Client: The target is a CSD domain-containing protein, with this sequence: MEGSVKFFNRKKGFGFIHGEDGQDYFVHFSALPRGVFLRDNDKVSFESAQGERGLKAENVQLVAKASDLGLAPQRSPRGSEGQATEESQGDSQEPQEQQEEY

The starting minibinder is: SLALMERIETLQRLIRIAKRRINAVIREIRRAARSRARGRRRRVRELSQELIDLIEFYGELQRDLRRVIRAYIAEQ

Folding the sequences together gives this model.
């Protein structure tokens, strides 16, 4: 099934996917391939699952980045993508792509 | 605007889901704490860390909701 990422906190590794079935699915980073991070409005494919804690997404794959779809972000908490703004931007280990925000 | 109202509704829905997952993790902690299984203390510790992370995520959603509500009011 396909869906779009609604929220994904890269520091905590949690987020939600709005599925094409109209339901919201919890996603943990362990359901992603190694080294893959999600951003809001990314298009993904996933398998729906019913866990003890509720609906969750498993076997999540990135289908298309929001930037490649031409989707403008509603609001970026960072404000800009310049080299200097990278210093506080969640401080993840995404080191080198300061010119391309992802 | 209509876009901001849709974001408010989405955040409210996601906050409810996150709250239900928090409650489920609390039940798992209680169940693990009463277990006599090997590794009980490690399991409780792991679940407690998951709970803390989930509570922090829930707080982020609430802060985002307030931010969007303020933006909506500012447009009126």
């Amino acid at each position: 099934m396909e869906g779009s990422v609604k929220f994904f906190n890269r520091k905590k590794g949690f987020g939600f996917i709005h599925g094409e079935d109209g339901q919201d699915y919890f996603v943990h980073f362990s359901a992603l391939p190694r080294g893959v991070f999600l951003r809001d409005n990314d298009k993904v494919s996933f398998e729906s699952a019913q866990g003890e804690r509720g609906l969750k997404a498993e076997n999540v794959q990135l289908v298309a980045k929001a930037s490649d779809l031409g989707l403008a972000p509603q609001r970026s908490p960072r404000g800009s993508e310049g080299q200097a703004t990278e210093e506080s931007q969640g401080d993840s280990q995404e080191p080198q792509e300061q010119q391309e925000e992802y | 605007s209509l876009a901001l109202m849709e974001r408010i509704e989405t955040l409210q829905r996601l906050i409810r889901i996150a709250k239900r997952r928090i409650n489920a993790v609390i039940r798992e902690i209680r169940r693990a704490a009463r277990s006599r299984a090997r590794g009980r203390r490690r399991r409780v510790r792991e679940l407690s860390q998951e709970l803390i992370d989930l509570i922090e995520f829930y707080g982020e959603l609430q802060r985002d909701l307030r931010r969007v509500i303020r933006a909506y009011i500012a447009e009126q």

Consultant: All the structures and binding outcomes here are computed predictions, not measurements.

Client: Is the binder's R13->L variant predicted to bind the target more strongly?

Consultant: No, it is predicted to bind far more weakly. In the starting design, our baseline, R13 on helix 1 forms a salt bridge with target D24. Leucine has no charge to offer, which may be why the variant finds no reliable binding position.

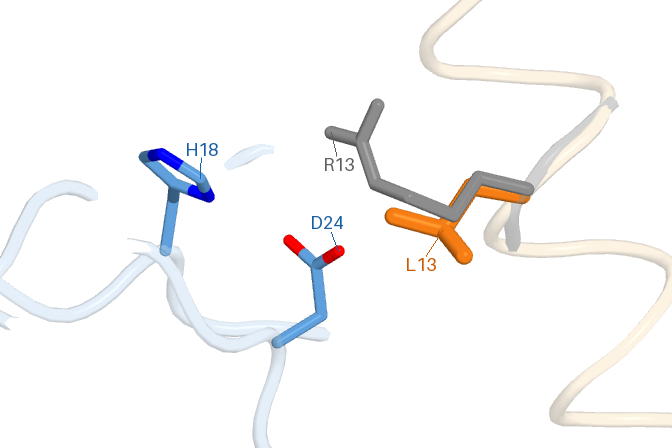
R13->L overlaid on the earlier pose near target H18 and D24, with the old side chain gray, the new one orange and target residues blue. In every panel, a dashed line is a polar contact in that particular model; the text follows the consensus of the predictions, so the two can differ.

Client: How would E28->R, F57->I and E60->K change the binder's engagement with the target?

Consultant: They sharply weaken predicted engagement, leaving the pose uncertain. In the baseline, E28 pairs with target R53. On helix 2, F57 lies against target N9, F14, G15 and F16, and E60 hydrogen-bonds to target N9. Either charge reversal or the missing aromatic ring could be responsible.

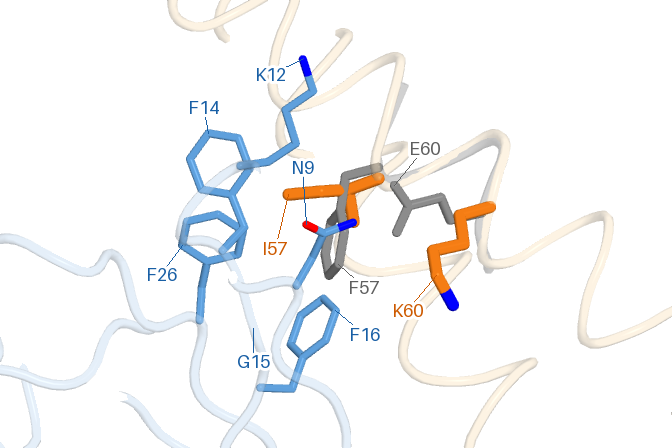
F57->I and E60->K on the earlier pose, near target N9, F14 and F16.

Client: Does L14->I sacrifice binding strength?

Consultant: Yes, predicted strength drops. L14 on helix 1 touches target F7, F16 and D24. Isoleucine keeps both rings but loses D24, and the salt bridge from binder R31 to target E52 also disappears. Branching closer to the backbone probably makes for a poorer fit.

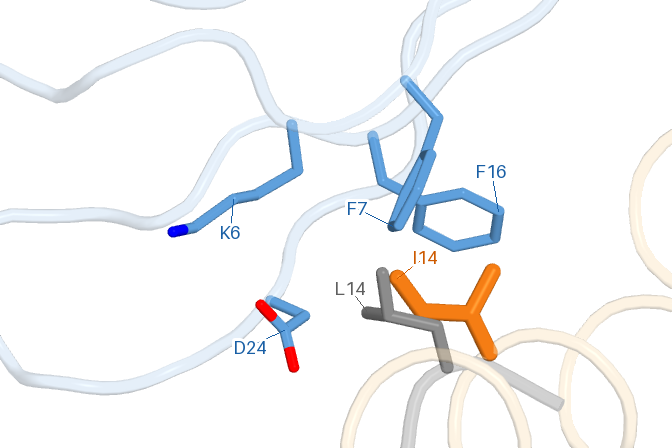
L14->I beside target F7, F16 and D24.

Client: For the I17->F variant, which way does binding move, if at all?

Consultant: Steeply downward, in the prediction. I17 on helix 1 rests against target F16 and D24. Phenylalanine is also hydrophobic, but its rigid ring may be too bulky here, though there is no trustworthy pose to confirm that.

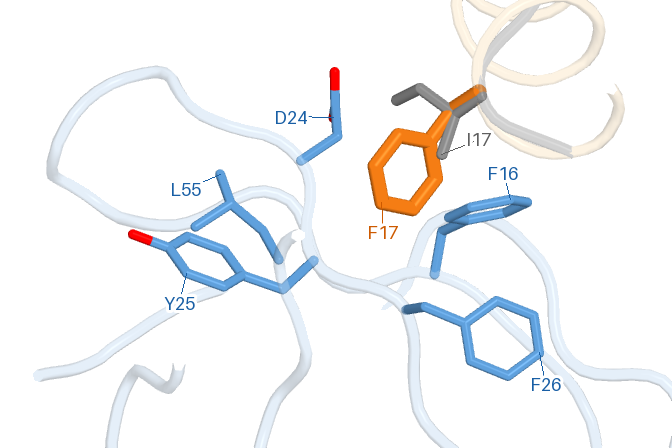
I17->F on the earlier pose, near target F16, D24 and F26.

Client: If the L14->Q variant were built, would it beat the baseline?

Consultant: Probably not; it is expected to fall far short, with no settled placement. Glutamine puts a polar amide where leucine meets target F7 and F16, and those rings would likely be poor replacements for the water around it.

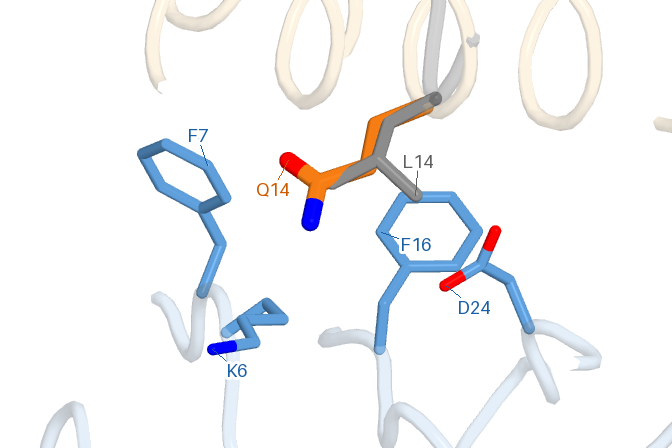
L14->Q on the earlier pose, near target F7, F16 and D24.

Client: Do R7->Q, A18->W and A24->R weaken the interaction?

Consultant: Yes, the modelled interaction weakens greatly, and its geometry becomes unclear. Along the baseline's helix 1, R7 touches target Q74, A18 grazes target F16, and A24 meets target R53. Tryptophan might crowd the interface, or the new arginine might repel R53, but these effects can't be separated.

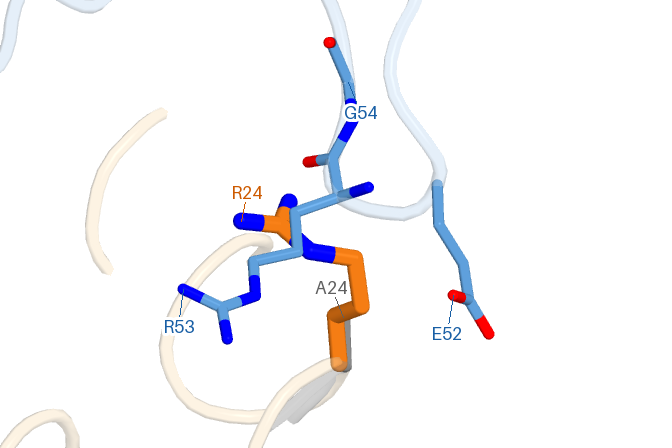
A24->R on the earlier pose, near target E52 and R53.

Client: Is the R21->K variant predicted to bind more strongly?

Consultant: No, predicted binding is much weaker, with no dependable pose. R21 on helix 1 lies against target F26 and R53 and hydrogen-bonds to that arginine's backbone. Keeping the charge is evidently not enough; lysine's shorter reach and more concentrated charge may suit these neighbours less well.

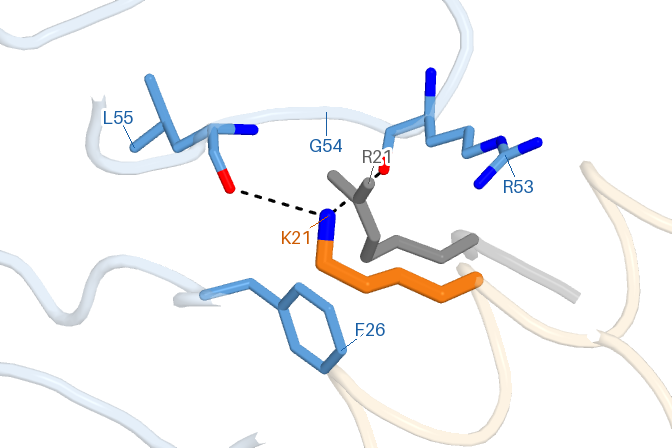
R21->K beside target F26 and R53.

Client: How would A24->K, F57->M and L61->H change engagement?

Consultant: They weaken it severely in the prediction, and no clear complex emerges. Binder A24 sits by target R53, while binder F57 and L61 between them cover target F7, F14 and F16. Lysine brings a like charge toward R53, and methionine and histidine may cover the rings less well. Any of these could contribute.

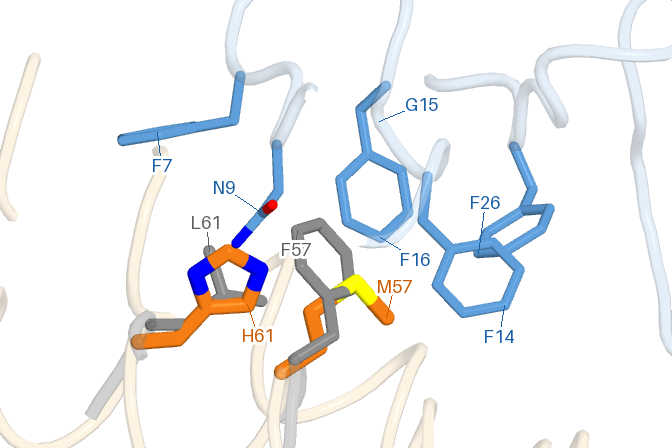
F57->M and L61->H on the earlier pose, near target F7, F14 and F16.

Client: Do L14->F, R21->V and A24->I sacrifice binding strength?

Consultant: No, predicted strength is about the same, so the baseline stays. Phenylalanine keeps leucine's partners and adds target K6. Valine retains target F26 but gives up R53, backbone hydrogen bond included, while isoleucine still touches R53. The pose shifts, bringing binder F57 onto target F26 and ending the packing of binder D53 against target K12. Gains and losses may cancel.

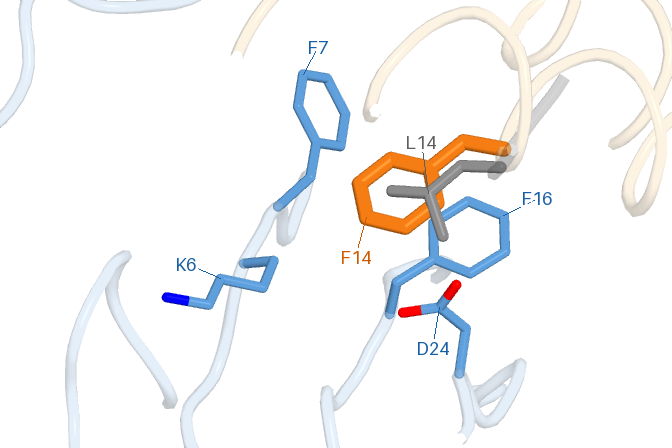
L14->F beside target K6, F7, F16 and D24.

Client: For E28->F, what is the direction of any change in binding?

Consultant: Downward: computed binding deteriorates badly, and the binder has no convincing placement. E28 on helix 1 sits near the like charge of target E52 but forms a salt bridge with target R53. That bridge seems to be worth more than any relief from repulsion.

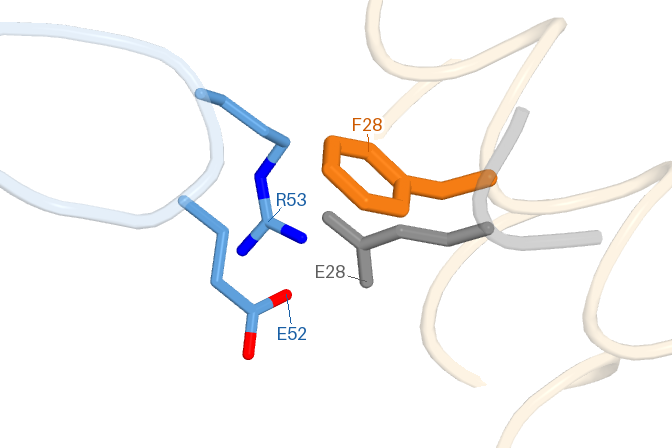
E28->F beside target E52 and R53.

Client: Would the I17->V variant, if built, beat the baseline?

Consultant: Probably not; it is predicted to fall short. Valine, a carbon smaller, keeps target F16 but no longer reaches D24, and binder D53 stops packing against target K12. Since phenylalanine also fared poorly, this spot appears to want something close to isoleucine's size.

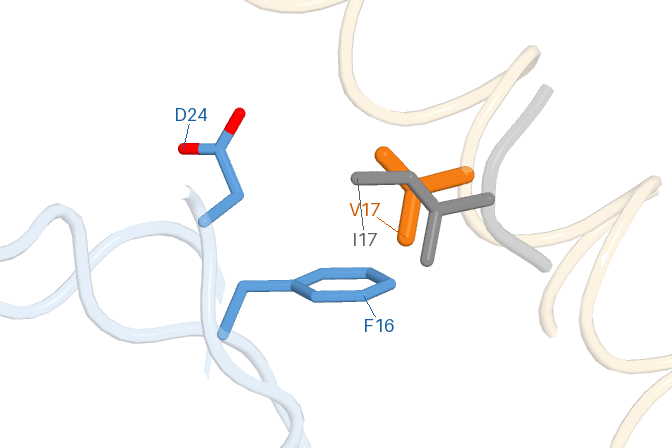
I17->V beside target F16 and D24.

Client: Do R21->W, E28->W and D53->Y weaken the interaction?

Consultant: Yes, the predicted interaction is far weaker, with the pose unresolved. The substitutions remove R21's hydrogen bond to the target R53 backbone, E28's salt bridge to that same residue, and D53's salt bridge from helix 2 to target K12. Lost charge pairing and added bulk are both plausible causes.

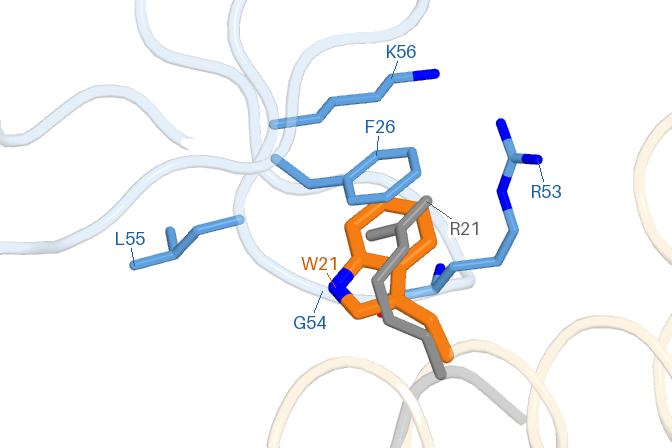
R21->W beside target F26, R53 and K56.

Client: Is the D64->Y variant predicted to bind more strongly?

Consultant: Yes, it is predicted to, and it becomes the baseline. D64 on helix 2 only brushes target F7, whereas tyrosine packs against it. A longer side chain probably covers that ring better than a short, charged aspartate can.

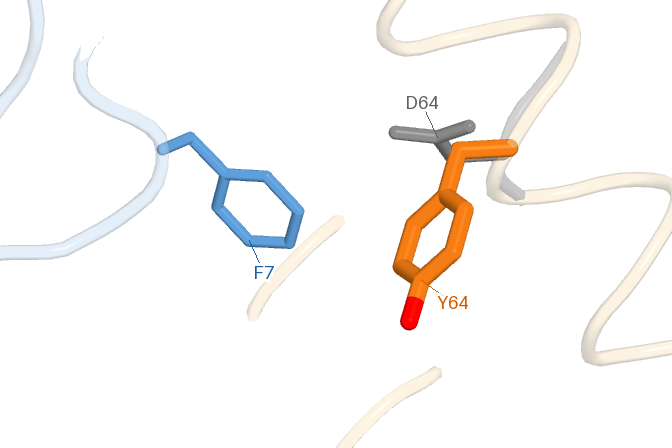
D64->Y beside target F7, with the old binder laid onto the new pose.

Client: How would R21->M change engagement?

Consultant: It strengthens predicted engagement and joins Y64 in the baseline. The pose shifts, and methionine keeps target F26 and R53 while adding F16. The backbone hydrogen bond goes, but so does the positive charge next to target R53. A flexible, neutral chain seems to suit this aromatic patch, which would also account for lysine's poor showing.

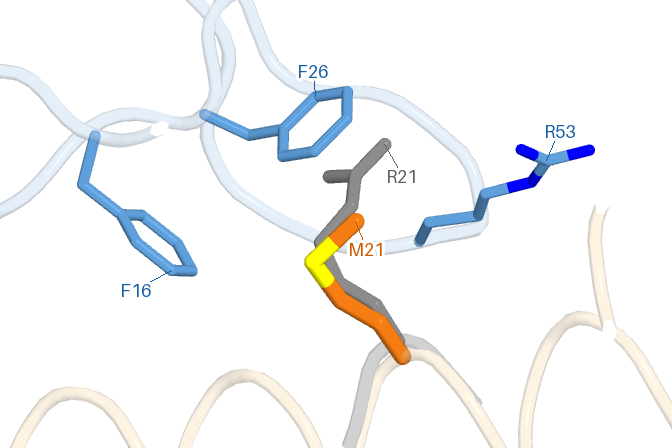
R21->M beside target F16, F26 and R53, with the old binder laid onto the new pose.

Client: Do A33->E, L61->I and Y64->E sacrifice binding strength?

Consultant: No, computed strength improves, and all three enter the baseline. Binder position 33 has no lasting target contact before or after. I61 and E64 both stay on target F7, and E64 also reaches target R75, where a negative charge may be welcome. In the shifted pose, binder R7 gains a hydrogen bond to the target K6 backbone and a salt bridge with target D40, while binder T10 meets K6. No single substitution can take the credit.

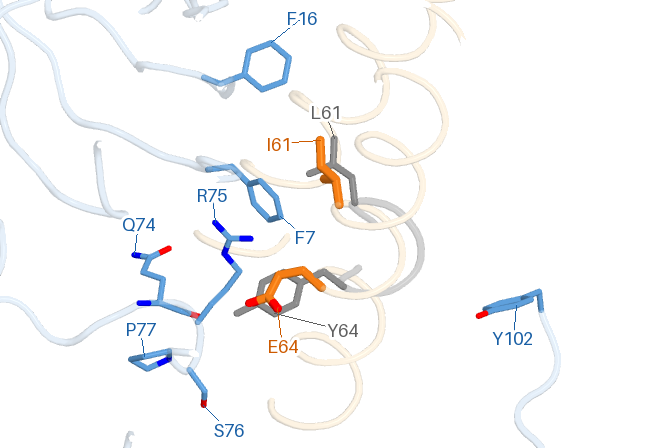
Y64->E and L61->I near target F7, F16 and R75.

Client: For L14->E, which way does binding go, if it changes?

Consultant: Downward: predicted binding falls a long way, and no credible pose remains. Binder L14 now touches target F16 and D24. Glutamate would put a negative charge against an aromatic ring and beside another acid, probably a mismatch on both counts.

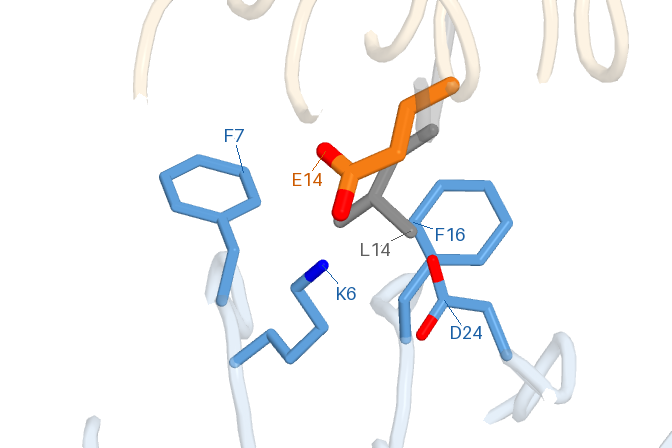
L14->E beside target F7, F16 and D24.

Client: Would a variant with D53->N, L54->K and R63->V beat the baseline?

Consultant: Probably not; it is expected to fall well behind, with its placement in doubt. On helix 2, D53 touches target F14 and pairs with target K12, L54 skims F14, and R63 has no consistent partner. Asparagine forfeits the salt bridge and lysine adds charge by a ring, though neither effect is isolated.

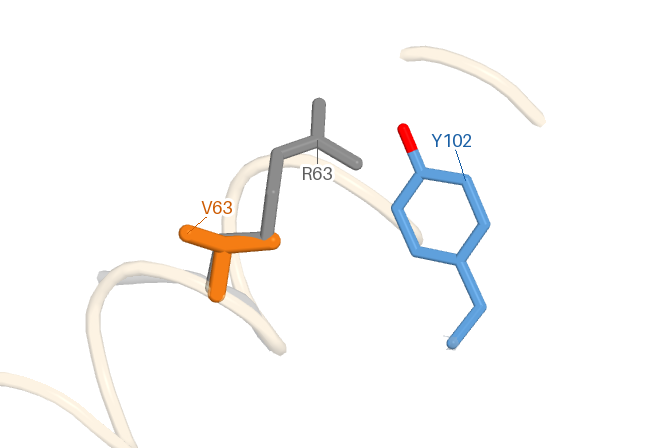
R63->V on the earlier pose, with target Y102.

Client: Do M21->W, E60->D and I61->L weaken the interaction?

Consultant: Yes, the modelled interaction weakens. Tryptophan keeps target F26 and R53 and adds G54 and K56, but leaves F16. Aspartate holds target F7 and N9 yet loses glutamate's salt bridge to target R75, while leucine stays on F7. Elsewhere, binder L11 loses target F7 and binder R13 loses a hydrogen bond to target H18. Binder L54 gains target F26, and binder R43 moves away from target R53's like charge, but the losses apparently weigh more.

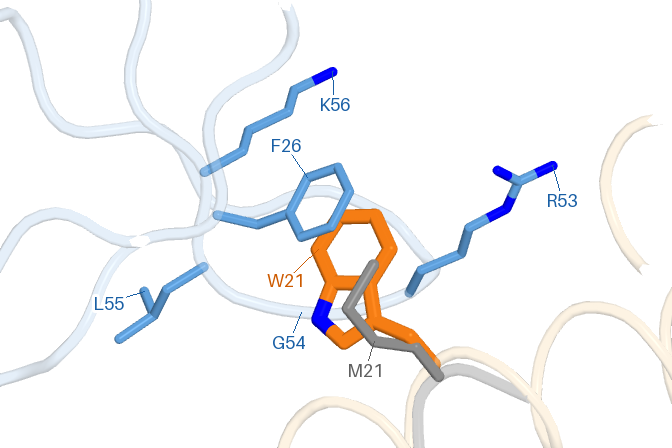
M21->W near target F26, R53, G54 and K56, with the old binder laid onto the new pose.

Client: Is the variant with A18->L, E56->L and E64->K predicted to bind more strongly?

Consultant: No, it is predicted to bind much more weakly. Binder L18 makes fuller contact with target F16, but L56 gives up the salt bridge to target K12, and K64 keeps target F7 while losing R75. The pose shifts, breaking binder R7's bonds to target K6 and D40 and binder R13's to target H18. Removing acids near positive target residues is a plausible cause, though the added bulk could also matter.

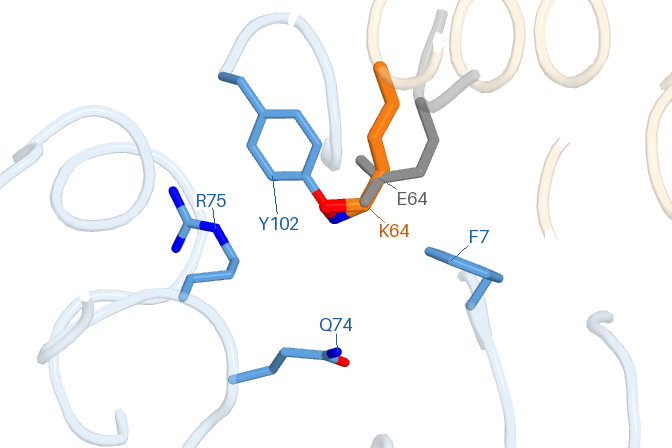
E64->K near target F7, Q74 and R75.

Client: Which design comes out best overall?

Consultant: The one carrying R21->M, A33->E, L61->I and D64->E relative to the start. It is predicted to bind far better than the starting design, with a confidently modelled interface. Its sequence is: SLALMERIETLQRLIRIAKRMINAVIREIRRAERSRARGRRRRVRELSQELIDLIEFYGEIQRELRRVIRAYIAEQ

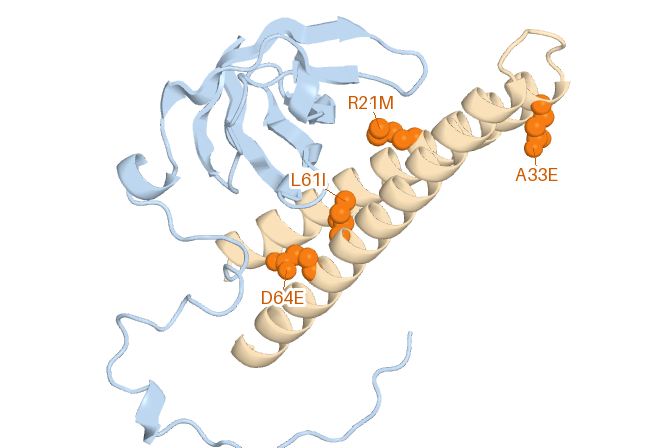
The whole final complex, with the target pale blue, the binder pale orange and side chains that differ from the start as orange spheres.

Client: What does this target want from a binder?

Consultant: The predictions favor well-fitted hydrophobic cover for target F7, F14, F16 and F26, supplied by binder L11, L14, I17, M21, F57 and I61. Binder position 17 prefers isoleucine to valine or phenylalanine, and 21 prefers methionine to arginine or lysine. Position 14 does well with leucine and tolerates phenylalanine in one combination. At 64, tyrosine and glutamate both reach target F7, though only tyrosine's benefit is shown alone.

Around that core, they favor complementary charges: binder R13 with target D24, R7 with target D40, R31 with target E52, E28 and E50 with target R53, D53 and E56 with target K12, and E60 with target R75. Single substitutions support R13 and E28; the others rest on contacts or combined substitutions.

The predictions argue against removing those charges, putting glutamine or glutamate at binder position 14, or assuming that a similar side chain is a safe swap. They favor a close fit over the target's rings, with the surrounding salt bridges intact.